# Shaping a nanobody against an isochorismatase-like protein

Our target is an isochorismatase-like domain-containing protein from Bradyrhizobium. Structures and outcomes alike are computed, and none has been checked by experiment.

Target sequence: MVLINMTRGETPASAGLAPRHVGFSLLQTGLEMFAVASTLIGECQPFGTKGQQLVHSMAQLDVDALSIWHDRRFTDNLASRETGIIFFGGGWLEEDVFIAALQAAERGYDVRLLSDLIATRVDADRSLALDRMALHGILATTVRQMLLEWAVCLHDPLLTQKVQKLLS

Starting nanobody: QVQLQESGGGLVQPGGSLRLSCAASGSISSLISMGWYRQAPGKQREQVATIYKRGLTLYADSVKGRFTISRDNAKNTVYLQMNSLKPEDTAVYYCNAVTGPYPYSVSHSWGQGTQVTVSS

Structure prediction before any mutation:
Amino acid sequence: MVLINMTRGETPASAGLAPRHVGFSLLQTGLEMFAVASTLIGECQPFGTKGQQLVHSMAQLDVDALSIWHDRRFTDNLASRETGIIFFGGGWLEEDVFIAALQAAERGYDVRLLSDLIATRVDADRSLALDRMALHGILATTVRQMLLEWAVCLHDPLLTQKVQKLLS
Amino acid sequence: QVQLQESGGGLVQPGGSLRLSCAASGSISSLISMGWYRQAPGKQREQVATIYKRGLTLYADSVKGRFTISRDNAKNTVYLQMNSLKPEDTAVYYCNAVTGPYPYSVSHSWGQGTQVTVSS
Repeated sequence: MVLINMTRGETPASAGLAPRHVGFSLLQTGLEMFAVASTLIGECQPFGTKGQQLVHSMAQLDVDALSIWHDRRFTDNLASRETGIIFFGGGWLEEDVFIAALQAAERGYDVRLLSDLIATRVDADRSLALDRMALHGILATTVRQMLLEWAVCLHDPLLTQKVQKLLS
Repeated sequence: QVQLQESGGGLVQPGGSLRLSCAASGSISSLISMGWYRQAPGKQREQVATIYKRGLTLYADSVKGRFTISRDNAKNTVYLQMNSLKPEDTAVYYCNAVTGPYPYSVSHSWGQGTQVTVSS
């Protein structure tokens, strides 16, 4: 999982009730349940305690978001892990996230966007950006869908029940 | 493939204790979780307890508070401490291991089973 500029789009008006806040809360719990590698890129200085807890659970890489695919710390980590699927989130969707995801797809990765963790510079452009990415095989999903799919794929009934309670 | 070696089953009186062990060997680098299932005669196999690589533990409601799953990472061995055993706990207990590079592509490996009998 790769979060790019995860603090972009946070405002006092969006704090506590924004869709991204719900997604980040679920993600923190999901990372504790699953051993999924996670990397933070760019602007990731969170507001308040909840964001700090999430940052502590993730590896931070000090690199320009537009340059991640030329950074050997990033590319060697993906290669050493035999990564096949990459989940992207953060901001801006139509800029840094789009470029990083497109470059991942060009390299043959299966790319997913966590639509409940992305921020747009212009909210009216969200559907256009997602539709353009889909034409490149970059599929949108949510943290909720991802967690349920992981639990079901593991064929662990107790884990699936725990995830269903979390999502309720 | 992962090979699982189980031990520790046996006959015990109600209220007694047993400790099951399961050692994993082979292709264990992608190990996600290990756990225990059980099957009583004429019943479906049911999950008892599971421990994930990062330490998350899960228990069936019927054993919660009585059974404890733990892991020795150095030996790739999982233990099931079974306390306050009841006749209803009588079953064949199977060790389970889950491996894979990520959640969508996983493989389950099973032990041969060990008999636990709780008789009054």

Numbering runs sequentially along each chain, with no antibody scheme, and every edit is to the binder. In the starting design, our first baseline, the binder's Gln47 and Tyr52 hydrogen-bond to target Asp156, while Leu58 lies against target Leu158 and Leu159. CDR3 follows a target helix, with Pro103 on its Trp150, Tyr104 bonded to its Glu149, and Val106 on its Cys153 and Leu154.

## 1. What does Thr50→Arg + Val106→Asp do?

It is expected to hurt badly. No reliable pose emerges, so new contacts are unknown. Thr50 only grazed target Asp156, but Val106 covered target Cys153 and Leu154, a nonpolar patch that may suit a charge poorly.

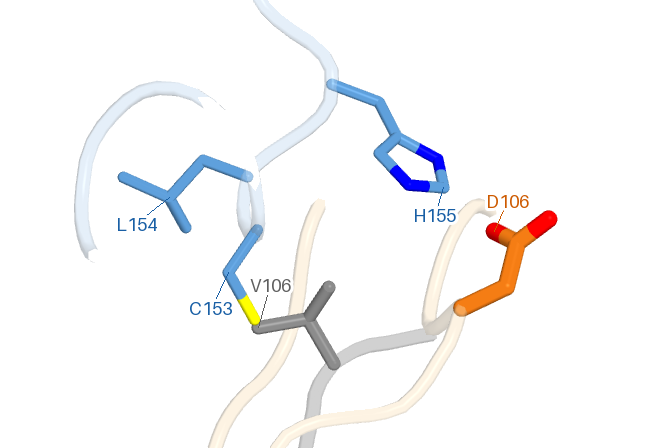
Val106→Asp laid onto the earlier pose near target Cys153, Leu154 and His155, with the old side chain gray, the new orange and the target blue. These views use one predicted model apiece and draw its polar contacts as dashes; the description keeps to bonds found in a majority of the models.

## 2. How does Leu56→Val + Tyr59→His fare?

Computed binding goes down. In CDR2, valine still meets target Met33, and histidine brushes target Leu158 as tyrosine did. Binder Tyr52 loses its packing on target Asp156, but the contacts give no clear cause.

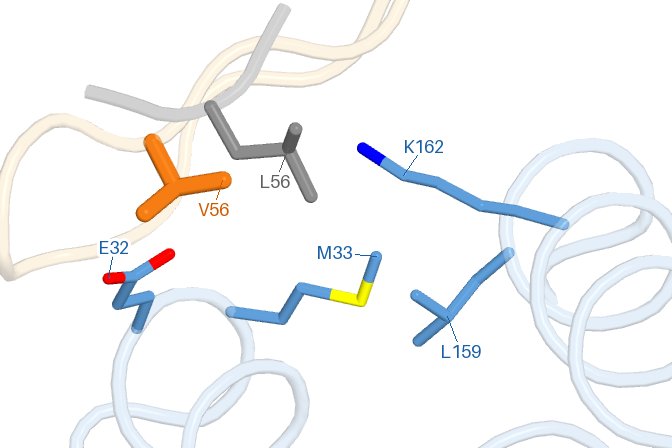
Leu56→Val near target Glu32, Met33, Leu159 and Lys162.

## 3. What about Tyr52→Pro + Tyr59→Phe?

The modelled interaction gets weaker. Proline gives up tyrosine's hold on target Leu154, Asp156 and Leu159, and a new bond from binder Thr50 to Asp156 apparently cannot compensate. Phe59 remains marginal.

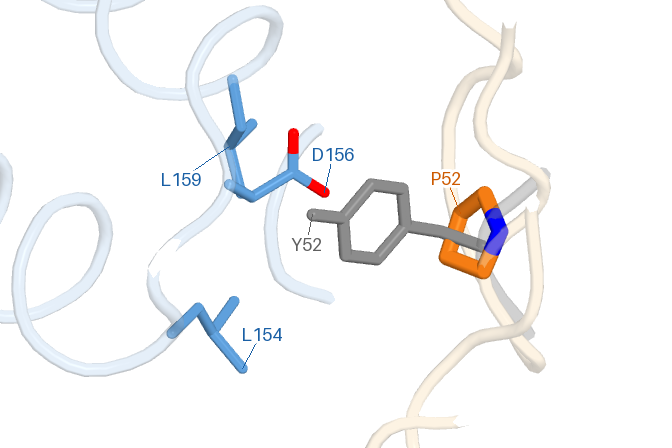
Tyr52→Pro near target Leu154, Asp156 and Leu159.

## 4. Where does Tyr52→Arg + Leu58→Tyr + Tyr104→Asn lead?

It falls far behind in the prediction, with no trustworthy pose. The old side chains met target Asp156, Leu158 and Glu149 respectively. Replacing all three together may disturb too much of the interface.

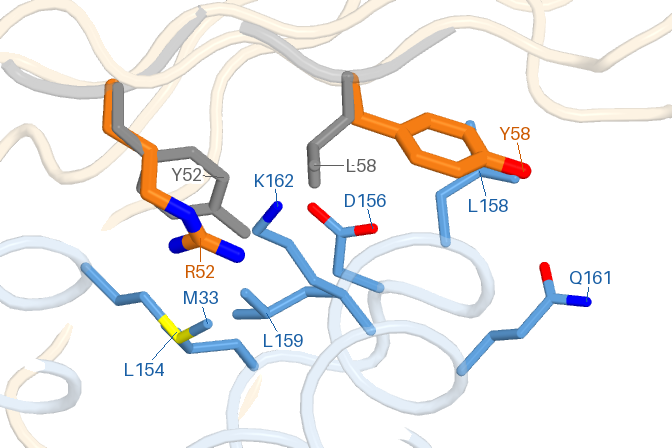
Tyr52→Arg + Leu58→Tyr laid onto the earlier pose near target Asp156, Leu158 and Leu159.

## 5. What comes of Arg54→Gly + Tyr102→Ile?

This candidate is predicted to bind more tightly and becomes the baseline. Arg54 rested on target Ala35; glycine instead forms a backbone hydrogen bond with target Met33, and binder Gly55 and Leu56 do likewise with target Glu32. Where Tyr102 had no lasting contact, isoleucine meets target Phe34, Trp150 and Leu154. Either gain might offset the loss of binder Tyr104's bond to target Glu149.

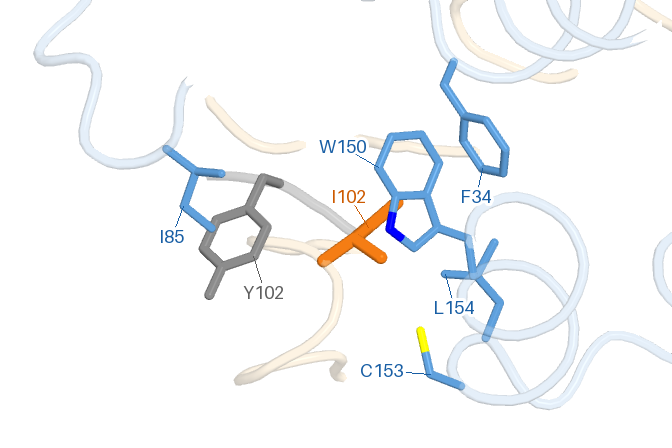
Tyr102→Ile near target Phe34, Trp150 and Leu154.

## 6. And Tyr52→Gly + Tyr104→Asp?

Computed binding drops sharply, and the pose shifts. Glycine loses tyrosine's contacts with target Asp156 and Leu159. Aspartate still touches target Ile85, but a carboxylate is probably a poor partner for that hydrocarbon side chain.

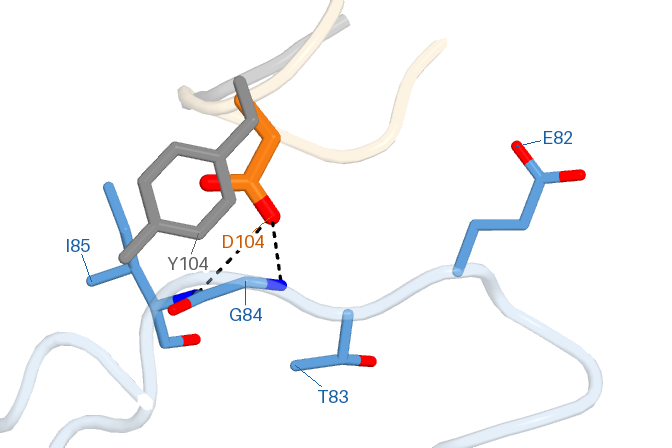
Tyr104→Asp near target Thr83, Gly84 and Ile85, with the old binder laid onto the new pose.

## 7. What follows from Leu56→Met + Val98→Ile?

Predicted binding is about the same, and the baseline stays. Methionine keeps target Met33 but lets go of target Glu32 and Lys162, while Ile98 in CDR3 settles on target Leu154, which valine only grazed. The two may cancel.

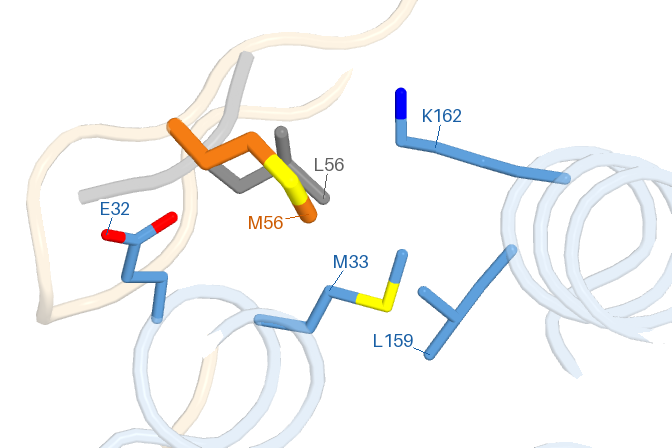
Leu56→Met near target Glu32, Met33 and Lys162.

## 8. How about Tyr52→Leu + Gly55→Tyr?

The modelled interaction holds roughly level, so neither edit is kept. Leucine retains target Met33 and Leu159, and binder Thr50 takes over the bond to target Asp156. Tyr55 loses glycine's backbone bond to target Glu32 and finds no partner. Evidently position 52 can do without its ring here.

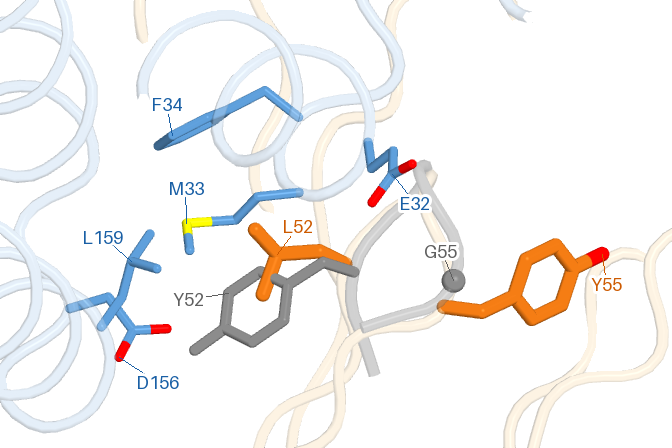
Tyr52→Leu + Gly55→Tyr near target Glu32, Met33, Asp156 and Leu159.

## 9. What does Tyr52→Thr + Gly54→Tyr + Ile102→Asn bring?

It comes out ahead in the prediction, and all three edits carry forward. Tyr54 trades glycine's backbone bond for packing on target Glu32, Ala35 and His56. Thr52 makes only faint contact, and Asn102 leaves isoleucine's hydrophobic patch to skim target Thr83. Meanwhile binder Thr50 engages target Asp156 and Leu158, and binder Val98 meets target Leu154. The new ring may contribute, but no edit is isolated.

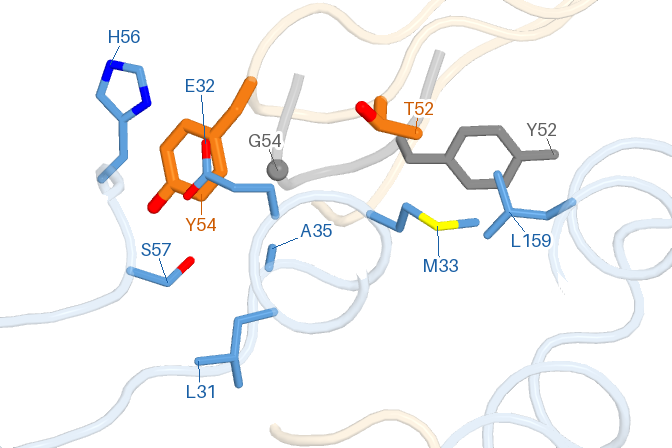
Gly54→Tyr + Tyr52→Thr near target Glu32, Met33, Ala35 and His56.

## 10. What happens with Ser105→Glu + Val106→Ala?

Computed binding goes up, making this the baseline. Ser105 had no stable partner; glutamate hydrogen-bonds to target Thr83 and the backbone of Gly84, and lies against Ile85. Binder Asn102 also bonds to Thr83. Alanine loosens valine's contact with target Leu154, which binder Pro103 now meets. The target's polar loop plausibly suits glutamate's reach and hydrogen-bond acceptors.

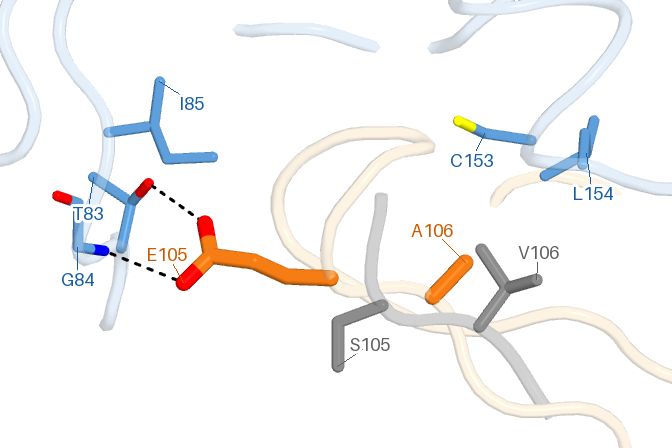
Ser105→Glu + Val106→Ala near target Thr83, Gly84, Ile85 and Leu154.

## 11. Where does Tyr54→Thr + Leu58→Phe + Tyr104→Met land?

It is predicted to bind more weakly. Thr54 bonds to target Glu32's backbone but loses Ala35 and His56, while Phe58 keeps leucine's partners. Met104 lacks tyrosine's ring and hydroxyl, and loses target Phe87 and Glu149. Both hydrogen bonds to target Thr83 also vanish, so several losses may add up.

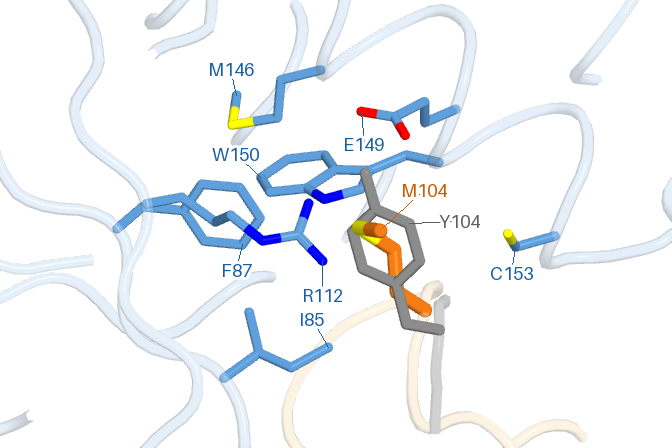
Tyr104→Met near target Ile85, Phe87, Glu149 and Trp150.

## 12. What is the effect of Thr52→Val + Pro103→Leu?

The modelled interaction gets much weaker. Valine is as peripheral as threonine, and leucine keeps proline's partners, target Phe34, Trp150 and Leu154. These contacts explain little. Proline's rigidity may organize CDR3, since binder Val98 and Pro101 lose their packing.

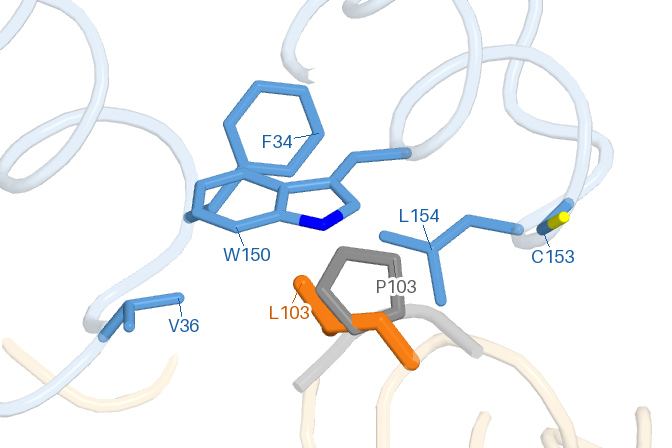
Pro103→Leu near target Phe34, Trp150 and Leu154.

## 13. How does Ile32→Leu + Leu58→Ile + Val98→His compare?

It comes out behind in the prediction. In CDR1, Leu32 only brushes target Phe34 and Leu154, where isoleucine sat snugly. Ile58 keeps leucine's partners, and His98 adds a bond to target Leu154's backbone. The looser packing and lost bonds to target Thr83 may outweigh that addition.

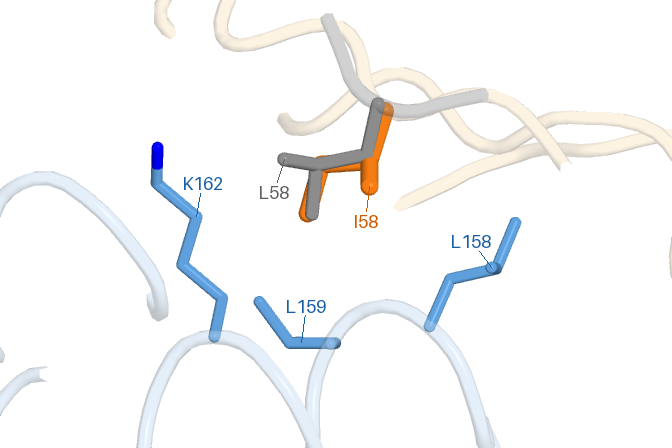
Leu58→Ile near target Leu158, Leu159 and Lys162.

## 14. What do we get from Ile32→Arg + Tyr54→Gly?

The pair is expected to hurt considerably. Arginine exchanges packing on target Phe34 and Leu154 for a bond to Phe34's backbone, probably a poor trade on a nonpolar surface. Glycine loses all of tyrosine's contacts without regaining its earlier backbone bond, so its value seems to depend on its neighbours.

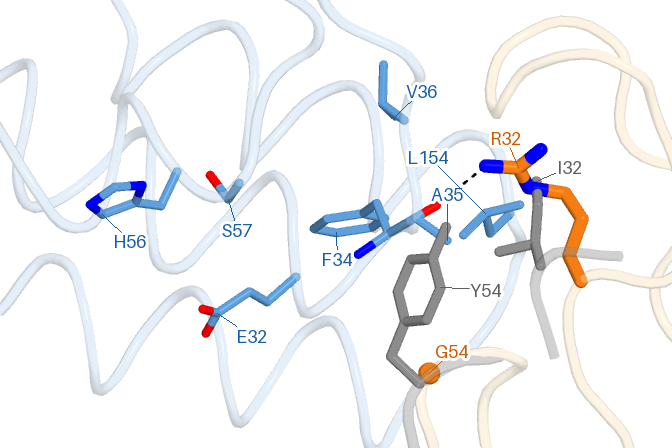
Ile32→Arg + Tyr54→Gly near target Phe34, Ala35, His56 and Leu154.

## 15. What about Leu31→Val + Pro101→Val?

Computed binding declines. Val31 loses leucine's faint touch on target Ala35, and Val101 meets target Arg81 instead of Glu82 and Thr83. Binder Glu105 also releases Thr83, suggesting that proline helps position this stretch of CDR3.

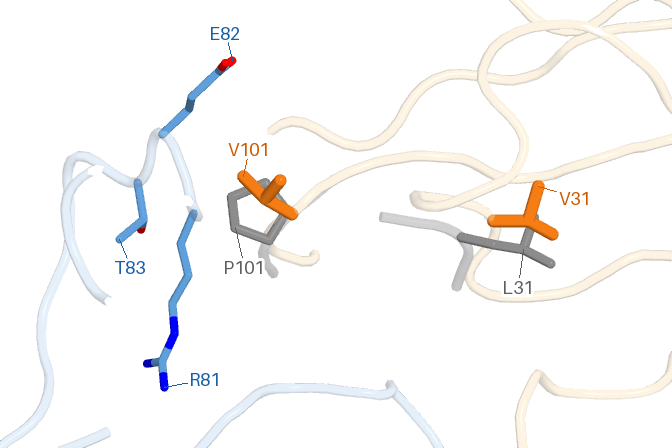
Pro101→Val + Leu31→Val, with target Arg81, Glu82 and Thr83.

## 16. What results from Tyr54→Phe + Leu58→Asp + Tyr104→Met?

This candidate is predicted to bind far more weakly. Phe54 preserves tyrosine's contacts. Asp58 gains a salt bridge to target Lys162 but loses Leu159, and Met104 retains only target Trp150. One ion pair apparently cannot replace so much packing.

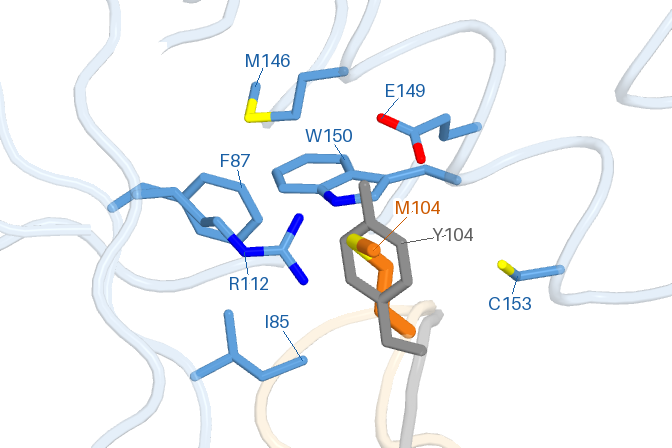
Tyr104→Met near target Ile85, Phe87, Glu149 and Trp150.

## What the target wants

Candidate 10 is the best overall and is predicted to bind far more tightly than the start. It carries Tyr52→Thr, Arg54→Tyr, Tyr102→Asn, Ser105→Glu and Val106→Ala.

Final nanobody: QVQLQESGGGLVQPGGSLRLSCAASGSISSLISMGWYRQAPGKQREQVATITKYGLTLYADSVKGRFTISRDNAKNTVYLQMNSLKPEDTAVYYCNAVTGPNPYEASHSWGQGTQVTVSS

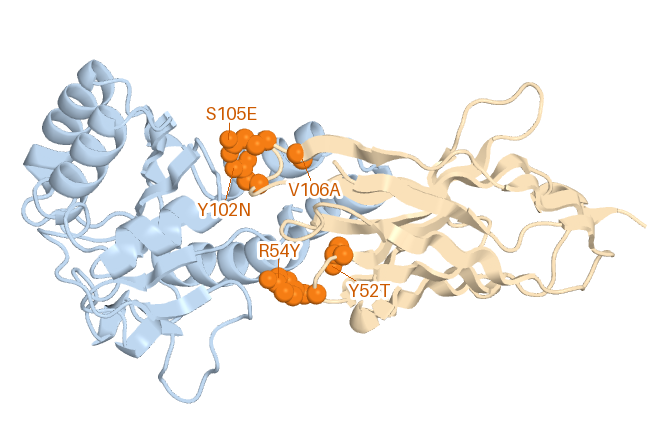
The whole final complex, with the target pale blue, the binder pale orange and the side chains that differ from the start as orange spheres.

Because the edits came in groups, preferences at single positions are inferences. The predictions favor nonpolar cover for the target's hydrophobic patches: binder Ile32 and Pro103 on Phe34 and Leu154, and binder Leu58 on Leu158 and Leu159. They favor aromatic side chains at binder positions 54, against target Glu32, Ala35 and His56, and 104, where tyrosine spans target Ile85, Phe87 and Trp150 and bonds to Glu149.

Polar groups fit where they find partners: binder Gln47 at target Asp156, and binder Asn102 and Glu105 at the target's Thr83 loop. Binder position 52 accepts several side chains, depending on its surroundings. The predictions argue against replacing the binder's Pro101, Pro103 or Tyr104, and against putting charges at positions 32, 58 or 106, which face nonpolar surface.